# Designing a minibinder for a MarR-type helix-turn-helix protein

The target is an HTH marR-type domain-containing protein from Thermodesulfobacteriota.

Target sequence: MRQIMKDSCSGETLLHLIGMTGQVMRSFADQWLRKYDLTLEQLLVLKQMDFESGQTQRMLCNAAVKSPANITRLLDRLENKKYVVRRKNPEDRRASLVFLTGEGLRIREEVREGFDEMRSELLKDIDEQKREQVSDVLRTIKKRIECVSVNKE

Starting minibinder: SRREEVVREAMRRGAEALEASGGEDLAGAYQTARRYLAKNLDTDESSAAFNPDDDDNDEDLRQVKSHLLFLVFLRYLAHP

Every structure and binding effect here is a computed prediction; none has been measured.

## Binder helices 2 and 3

Would the Y30V variant, changed in helix 2, bind the target better or worse than the starting design?

Prediction: neither; about the same. Tyrosine rests against the target's V65, a loop residue, and the much smaller valine does too, so the aromatic ring appears dispensable. The starting design remains the reference, the best so far, on which each new variant is built.

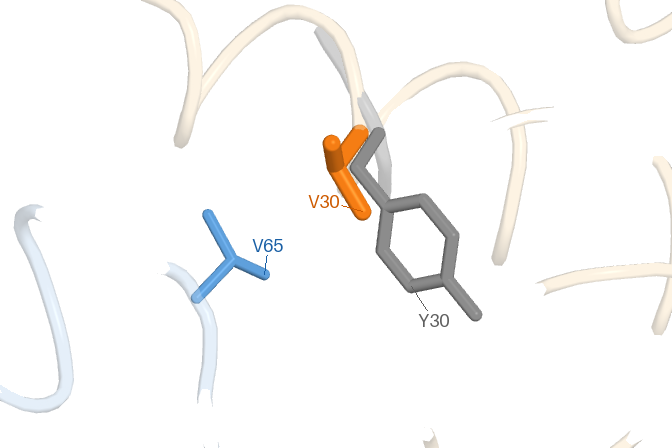
Y30V beside the target's V65, with the old side chain in gray, the new one in orange and target residues in blue. Dashes in these pictures mark polar contacts in a single prediction; the text follows the consensus of the predictions, so the two can differ.

Does L74K, in helix 3, cost us anything in binding?

Prediction: yes, a great deal. Leucine lies against the target's M25, a pairing of nonpolar side chains. With lysine, the binder has no reliable modelled position on the target. A charge is probably hard to accommodate against methionine.

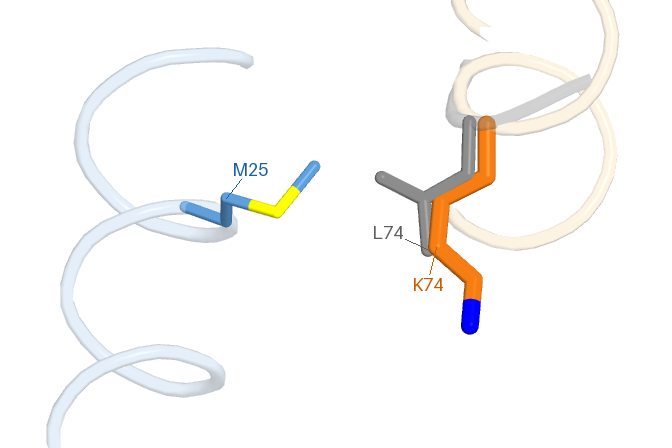
L74K and the target's M25.

Would L74Q be a gain or a loss for binding?

Prediction: a large loss. Glutamine is uncharged, yet makes no lasting contact with the target. The binder's D56 also loses its hydrogen bond to the target's N70, and its L77 stops packing against the target's R119. Together, the two substitutions suggest that position 74 needs a hydrophobic side chain, so leucine stays.

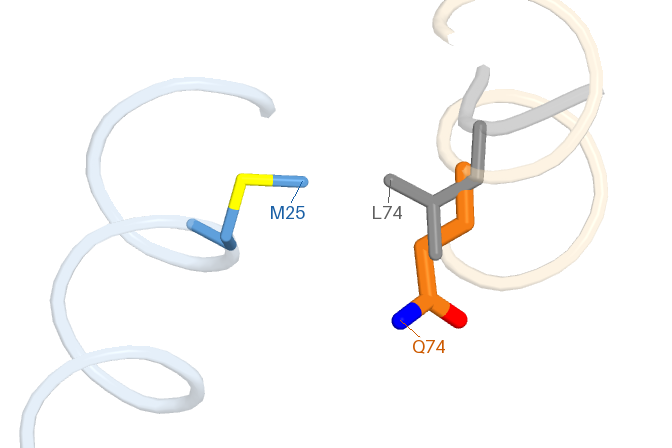
L74Q and the target's M25.

Would F73Y, also in helix 3, bind better or worse than the reference?

Prediction: worse. Phenylalanine nestles among the target's F28, A29, W32 and F115. Tyrosine keeps A29 and F115 and reaches L40, but leaves F28 and W32. The binder's S66 also gives up its hydrogen bond to the target's R26. The added hydroxyl likely fits poorly in this nonpolar pocket.

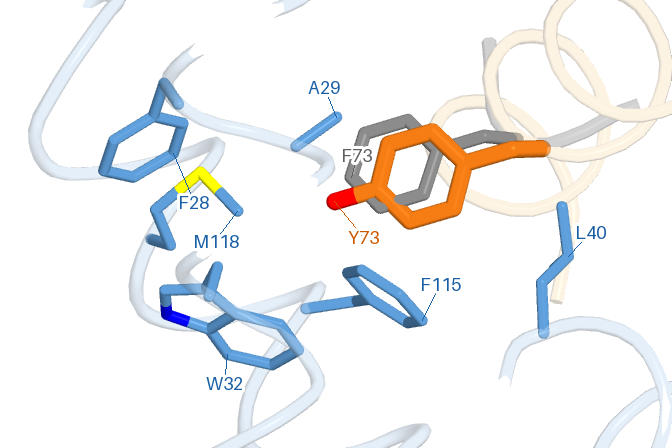
F73Y among the target's F28, A29, W32, L40, F115 and M118.

## The binder loop before helix 3

Does D56E cost us anything in binding?

Prediction: no, it gains binding. Aspartate in this loop hydrogen-bonds to the target's N70. Glutamate keeps that bond and adds one to the backbone of the target's S67, while the binder's K65 picks up a bond to the backbone of the target's A64. An extra methylene plausibly gives the same charge a more useful reach. D56E joins the reference.

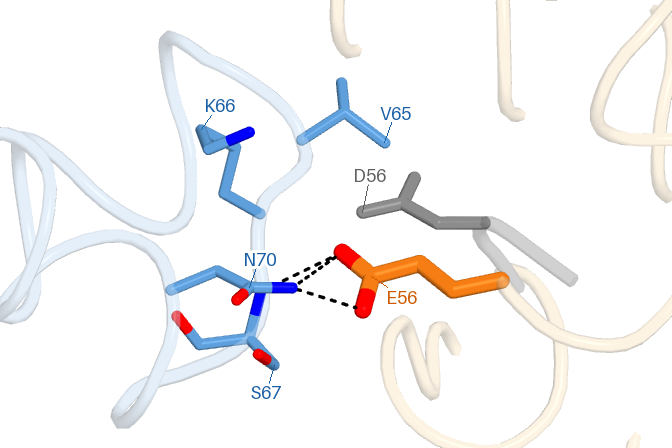
D56E with the target's V65, K66, S67 and N70.

Would nearby D54I be a gain or a loss?

Prediction: neither one. In this comparison, neither aspartate nor isoleucine stays in touch with the target, which may be why such a sharp change in chemistry matters so little. We keep aspartate.

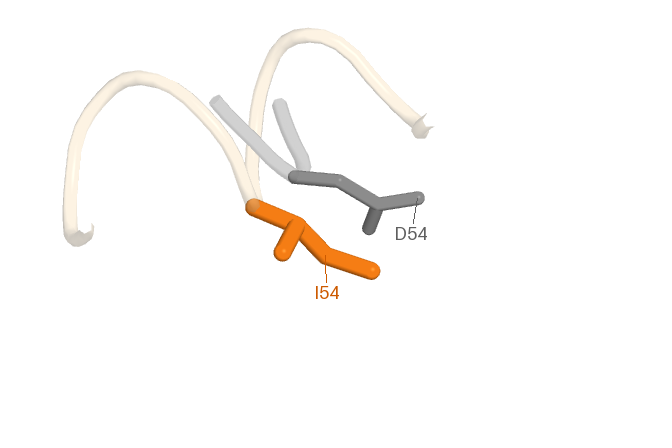
D54I, with no target residue near enough to draw.

## The nonpolar face of helix 3

Would F70M bind better or worse than the reference?

Prediction: far worse. Phenylalanine spans the target's M25, R26 and A29, whereas methionine reaches only R26. Farther along the helix, the binder's F73 parts from the target's F28, and its Y76 from the target's L40. Being hydrophobic is apparently not enough here; the broad, rigid ring seems to matter.

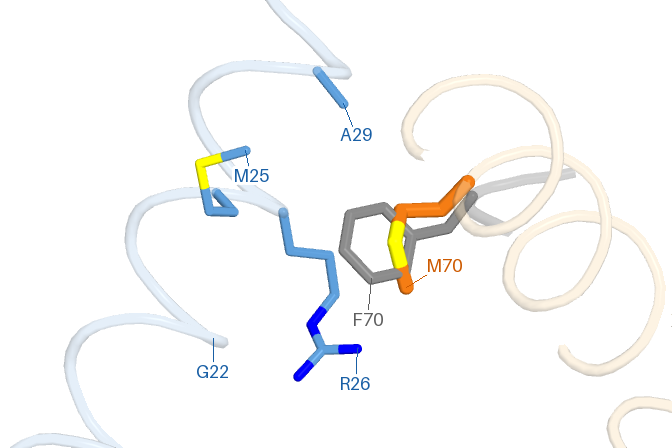
F70M against the target's G22, M25, R26 and A29.

Does F70D cost us binding?

Prediction: yes, heavily. Aspartate forms a salt bridge with the target's R26 but abandons M25 and A29, and the binder's F73 slips away from the target's F28 and W32. An attractive charge pair does not appear to repay the lost ring packing. Phenylalanine stays.

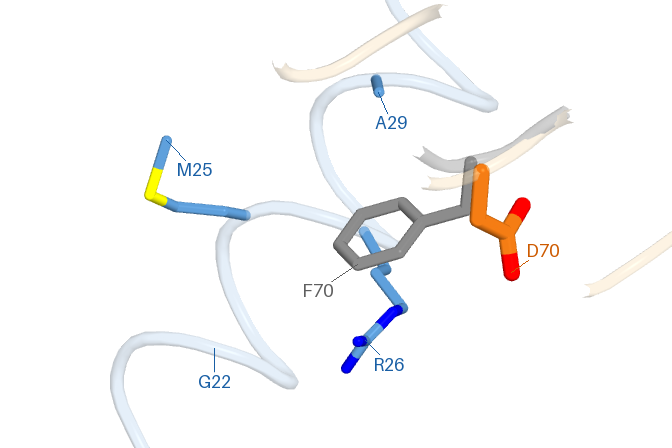
F70D against the target's G22, M25, R26 and A29.

Would Y76L be a gain or a loss?

Prediction: a gain. In the reference, tyrosine touches the target's L40, L43, K47 and F115. Leucine retains only K47 and F115, while the binder's V72 now meets the target's L44 and E56 loses its bond to the target's S67 backbone. Dropping the bulky ring may let the helix settle more comfortably, though the contacts alone do not explain the improvement. The reference now carries D56E/Y76L.

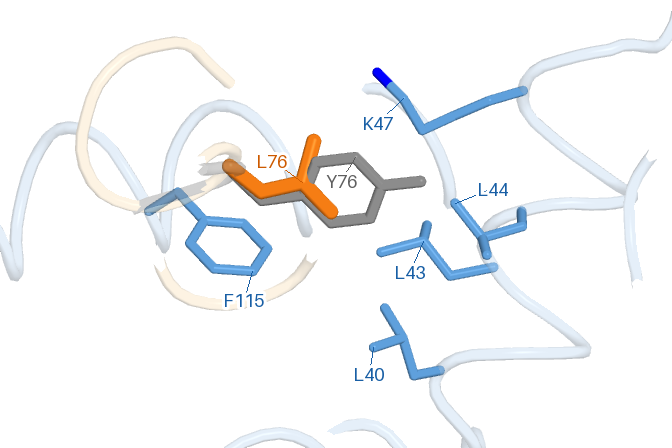
Y76L among the target's L40, L43, L44, K47 and F115.

## Around the target's V65, and the binder loop

Would Y30K bind better or worse than the reference?

Prediction: worse. Lysine trades tyrosine's packing on the target's V65 for a salt bridge with the target's E41. The binder's L26 and K65 also lose their hold on V65. The new charge pair seems a poor exchange for that cluster of contacts.

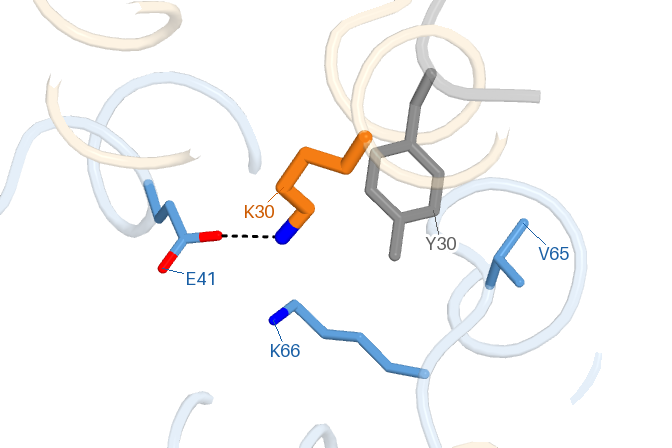
Y30K near the target's E41, V65 and K66.

Does N51D, in the loop, cost us anything?

Prediction: no cost; binding holds. Position 51 has no persistent target contact as either asparagine or aspartate. The binder's E56 regains its bond to the target's S67 backbone, but with no clear benefit, and the reference is unchanged.

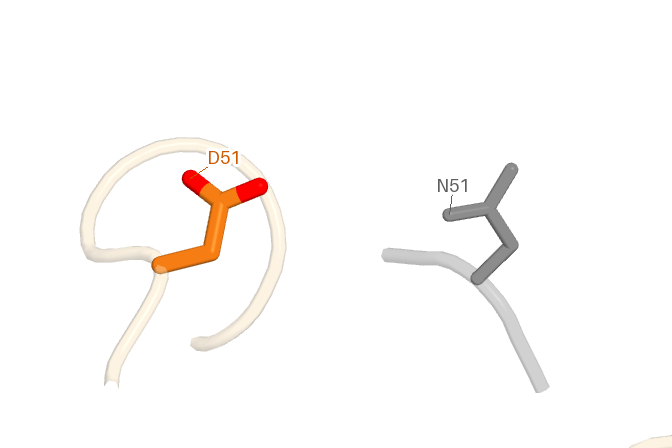
N51D, with the old binder overlaid on the new pose and no target residue close enough to draw.

## Along helix 3

Would L77K be a gain or a loss?

Prediction: a large loss. Leucine packs against the target's F115, M118 and R119, and its backbone hydrogen-bonds to R119. Lysine merely grazes the target's R112, and the binder's P80 loses its contacts with the target's R112 and F115. A positive charge is likely unwelcome on a nonpolar patch bordered by arginines.

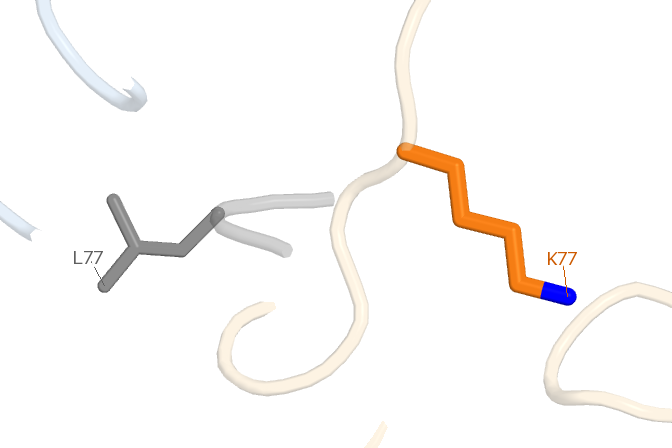
L77K, with the old binder overlaid on the new pose and no target residue within drawing range.

Would S66W bind better or worse than the reference?

Prediction: worse. Serine hydrogen-bonds to the target's R26; tryptophan lies against the target's D30 instead. A large ring beside an acidic side chain is probably a weak replacement for that bond, so serine stays.

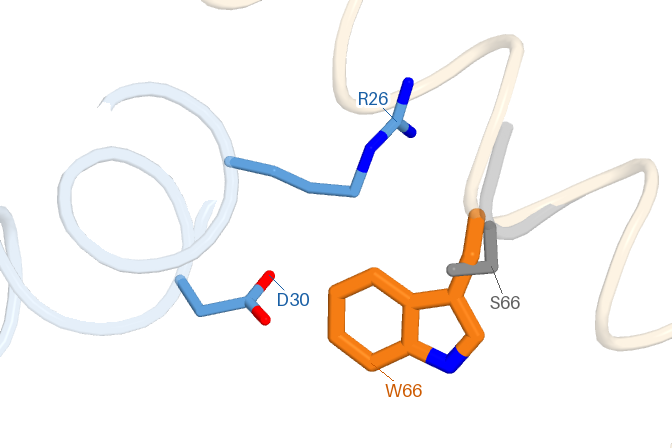
S66W with the target's R26 and D30.

Does L76M cost us binding?

Prediction: no cost; it is about level. Methionine keeps leucine's contacts with the target's K47 and F115 and extends to L40 and L43. Meanwhile, the binder's V72 leaves the target's L44, and P80 leaves the target's R112 and F115. These changes may offset each other. Either nonaromatic, hydrophobic side chain seems to suit the site, and we keep leucine.

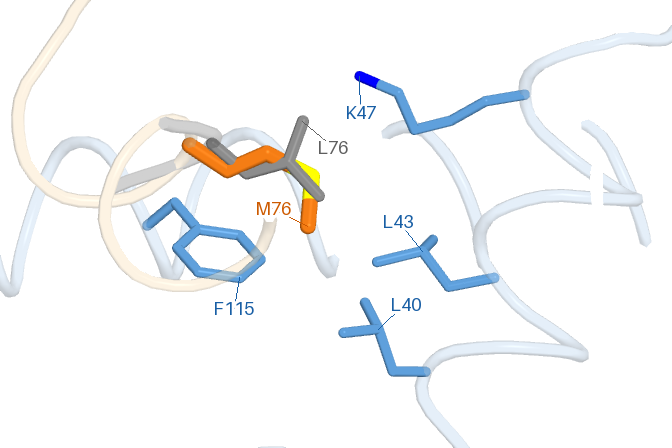
L76M among the target's L40, L43, K47 and F115.

Would L69F be a gain or a loss?

Prediction: a loss. Leucine and phenylalanine both sit against the target's L40 and E41, so the contacts offer no clear explanation. The ring may simply be the wrong size or shape for the space.

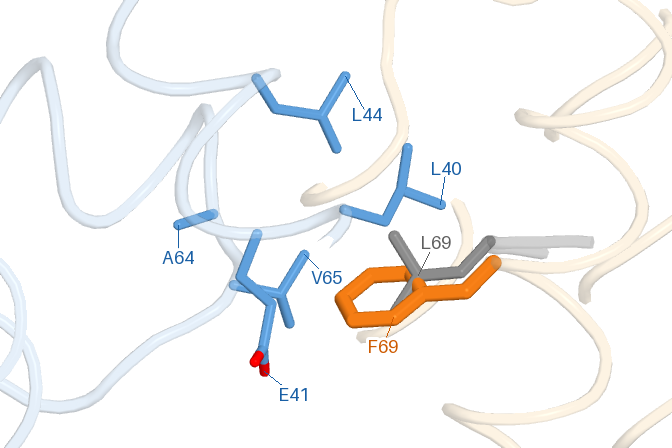
L69F with the target's L40, E41, L44, A64 and V65.

Would L69N bind better or worse than the reference?

Prediction: worse. Asparagine touches the target's L40 but no longer E41, and the binder shifts position. Its L26 and Y30 come off the target's V65, and its K65 loses a salt bridge to the target's E41. With both a larger ring and a polar amide faring worse, position 69 seems to need leucine's shape as well as its hydrophobicity.

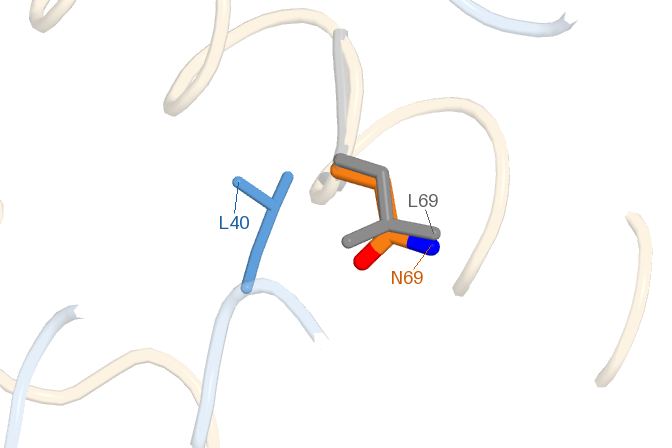
L69N and the target's L40, with the old binder overlaid on the new pose.

Does V72D cost us binding?

Prediction: yes, a lot. Valine packs against the target's L44, which aspartate hardly reaches. A carboxylate facing leucine would be partly shielded from water with no charge to pair with, a likely reason for the drop. Valine stays.

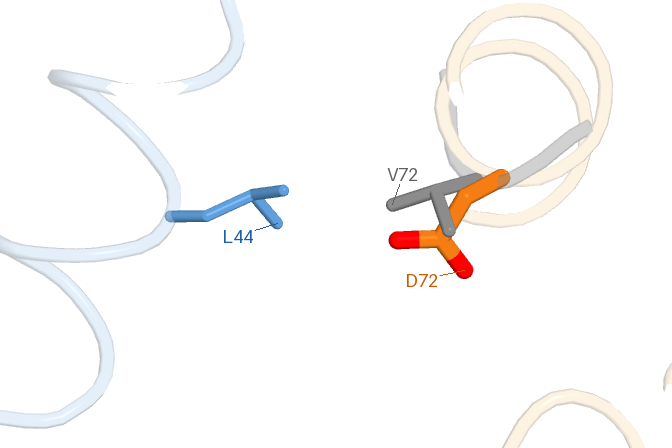
V72D and the target's L44.

## Helix 2

Would Y30D be a gain or a loss?

Prediction: a loss. Aspartate still touches the target's V65, as tyrosine does, so lost contact is not the explanation. Since valine is tolerated here while lysine and aspartate are not, this position appears to prefer an uncharged side chain with some nonpolar surface.

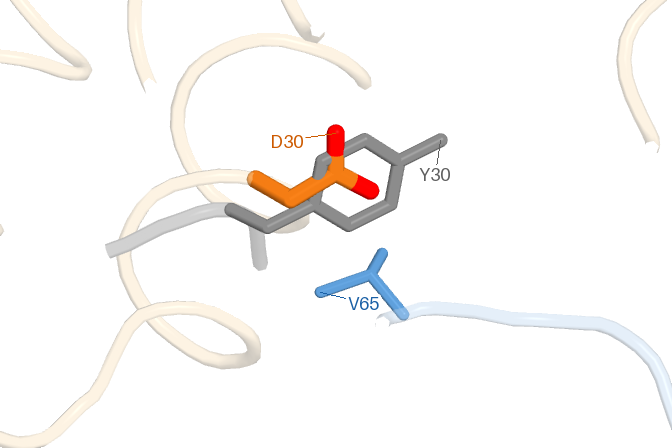
Y30D beside the target's V65.

Would T43R bind better or worse than the reference?

Prediction: neither; about the same. Neither threonine nor arginine engages the target consistently from this spot. The binder's F73 adds a contact with the target's M118, without a clear payoff, and threonine stays.

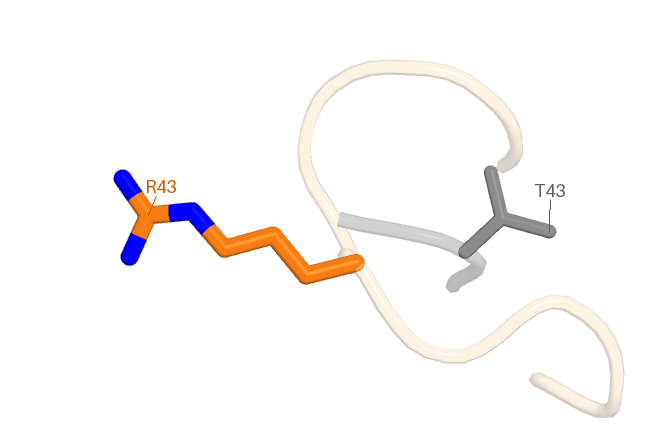
T43R, with no target residue near enough to draw.

## What this target wants from a binder

The best design overall is D56E/Y76L. It is predicted to bind better than the starting design, and its interface is modelled with confidence.

Final sequence: SRREEVVREAMRRGAEALEASGGEDLAGAYQTARRYLAKNLDTDESSAAFNPDDDENDEDLRQVKSHLLFLVFLRLLAHP

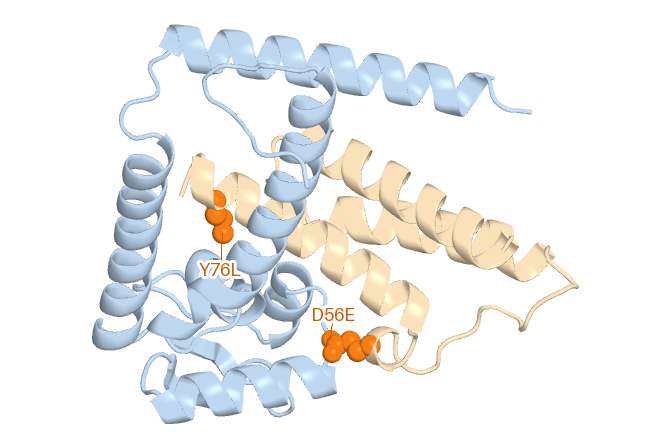
The final complex, with the target in pale blue, the binder in pale orange and the side chains that differ from the start as orange spheres.

Above all, the predictions favor a well-fitted hydrophobic face on binder helix 3. That means phenylalanine at 70, across the target's M25, R26 and A29, and at 73, among the target's F28, A29, W32 and F115. They favor leucine at 69, 74 and 77, facing the target's L40, M25 and F115/M118 respectively, and valine at 72 against the target's L44. At 76, beside the target's K47 and F115, they prefer leucine or methionine to tyrosine.

Around that core, they favor serine at 66 to hydrogen-bond with the target's R26, and tyrosine or valine at 30 against the target's V65. At 56 they prefer glutamate, which in the final model bonds to the target's N70 and forms a salt bridge with its K66. Binder positions 43, 51 and 54 tolerate the substitutions tried, although D54 does hydrogen-bond to the target's N70 in the final model.

The predictions argue against charged or polar groups on the hydrophobic face, bulky rings at 66 and 69, and either charge at 30. Here, a salt bridge gained at the expense of nonpolar packing is expected to weaken binding.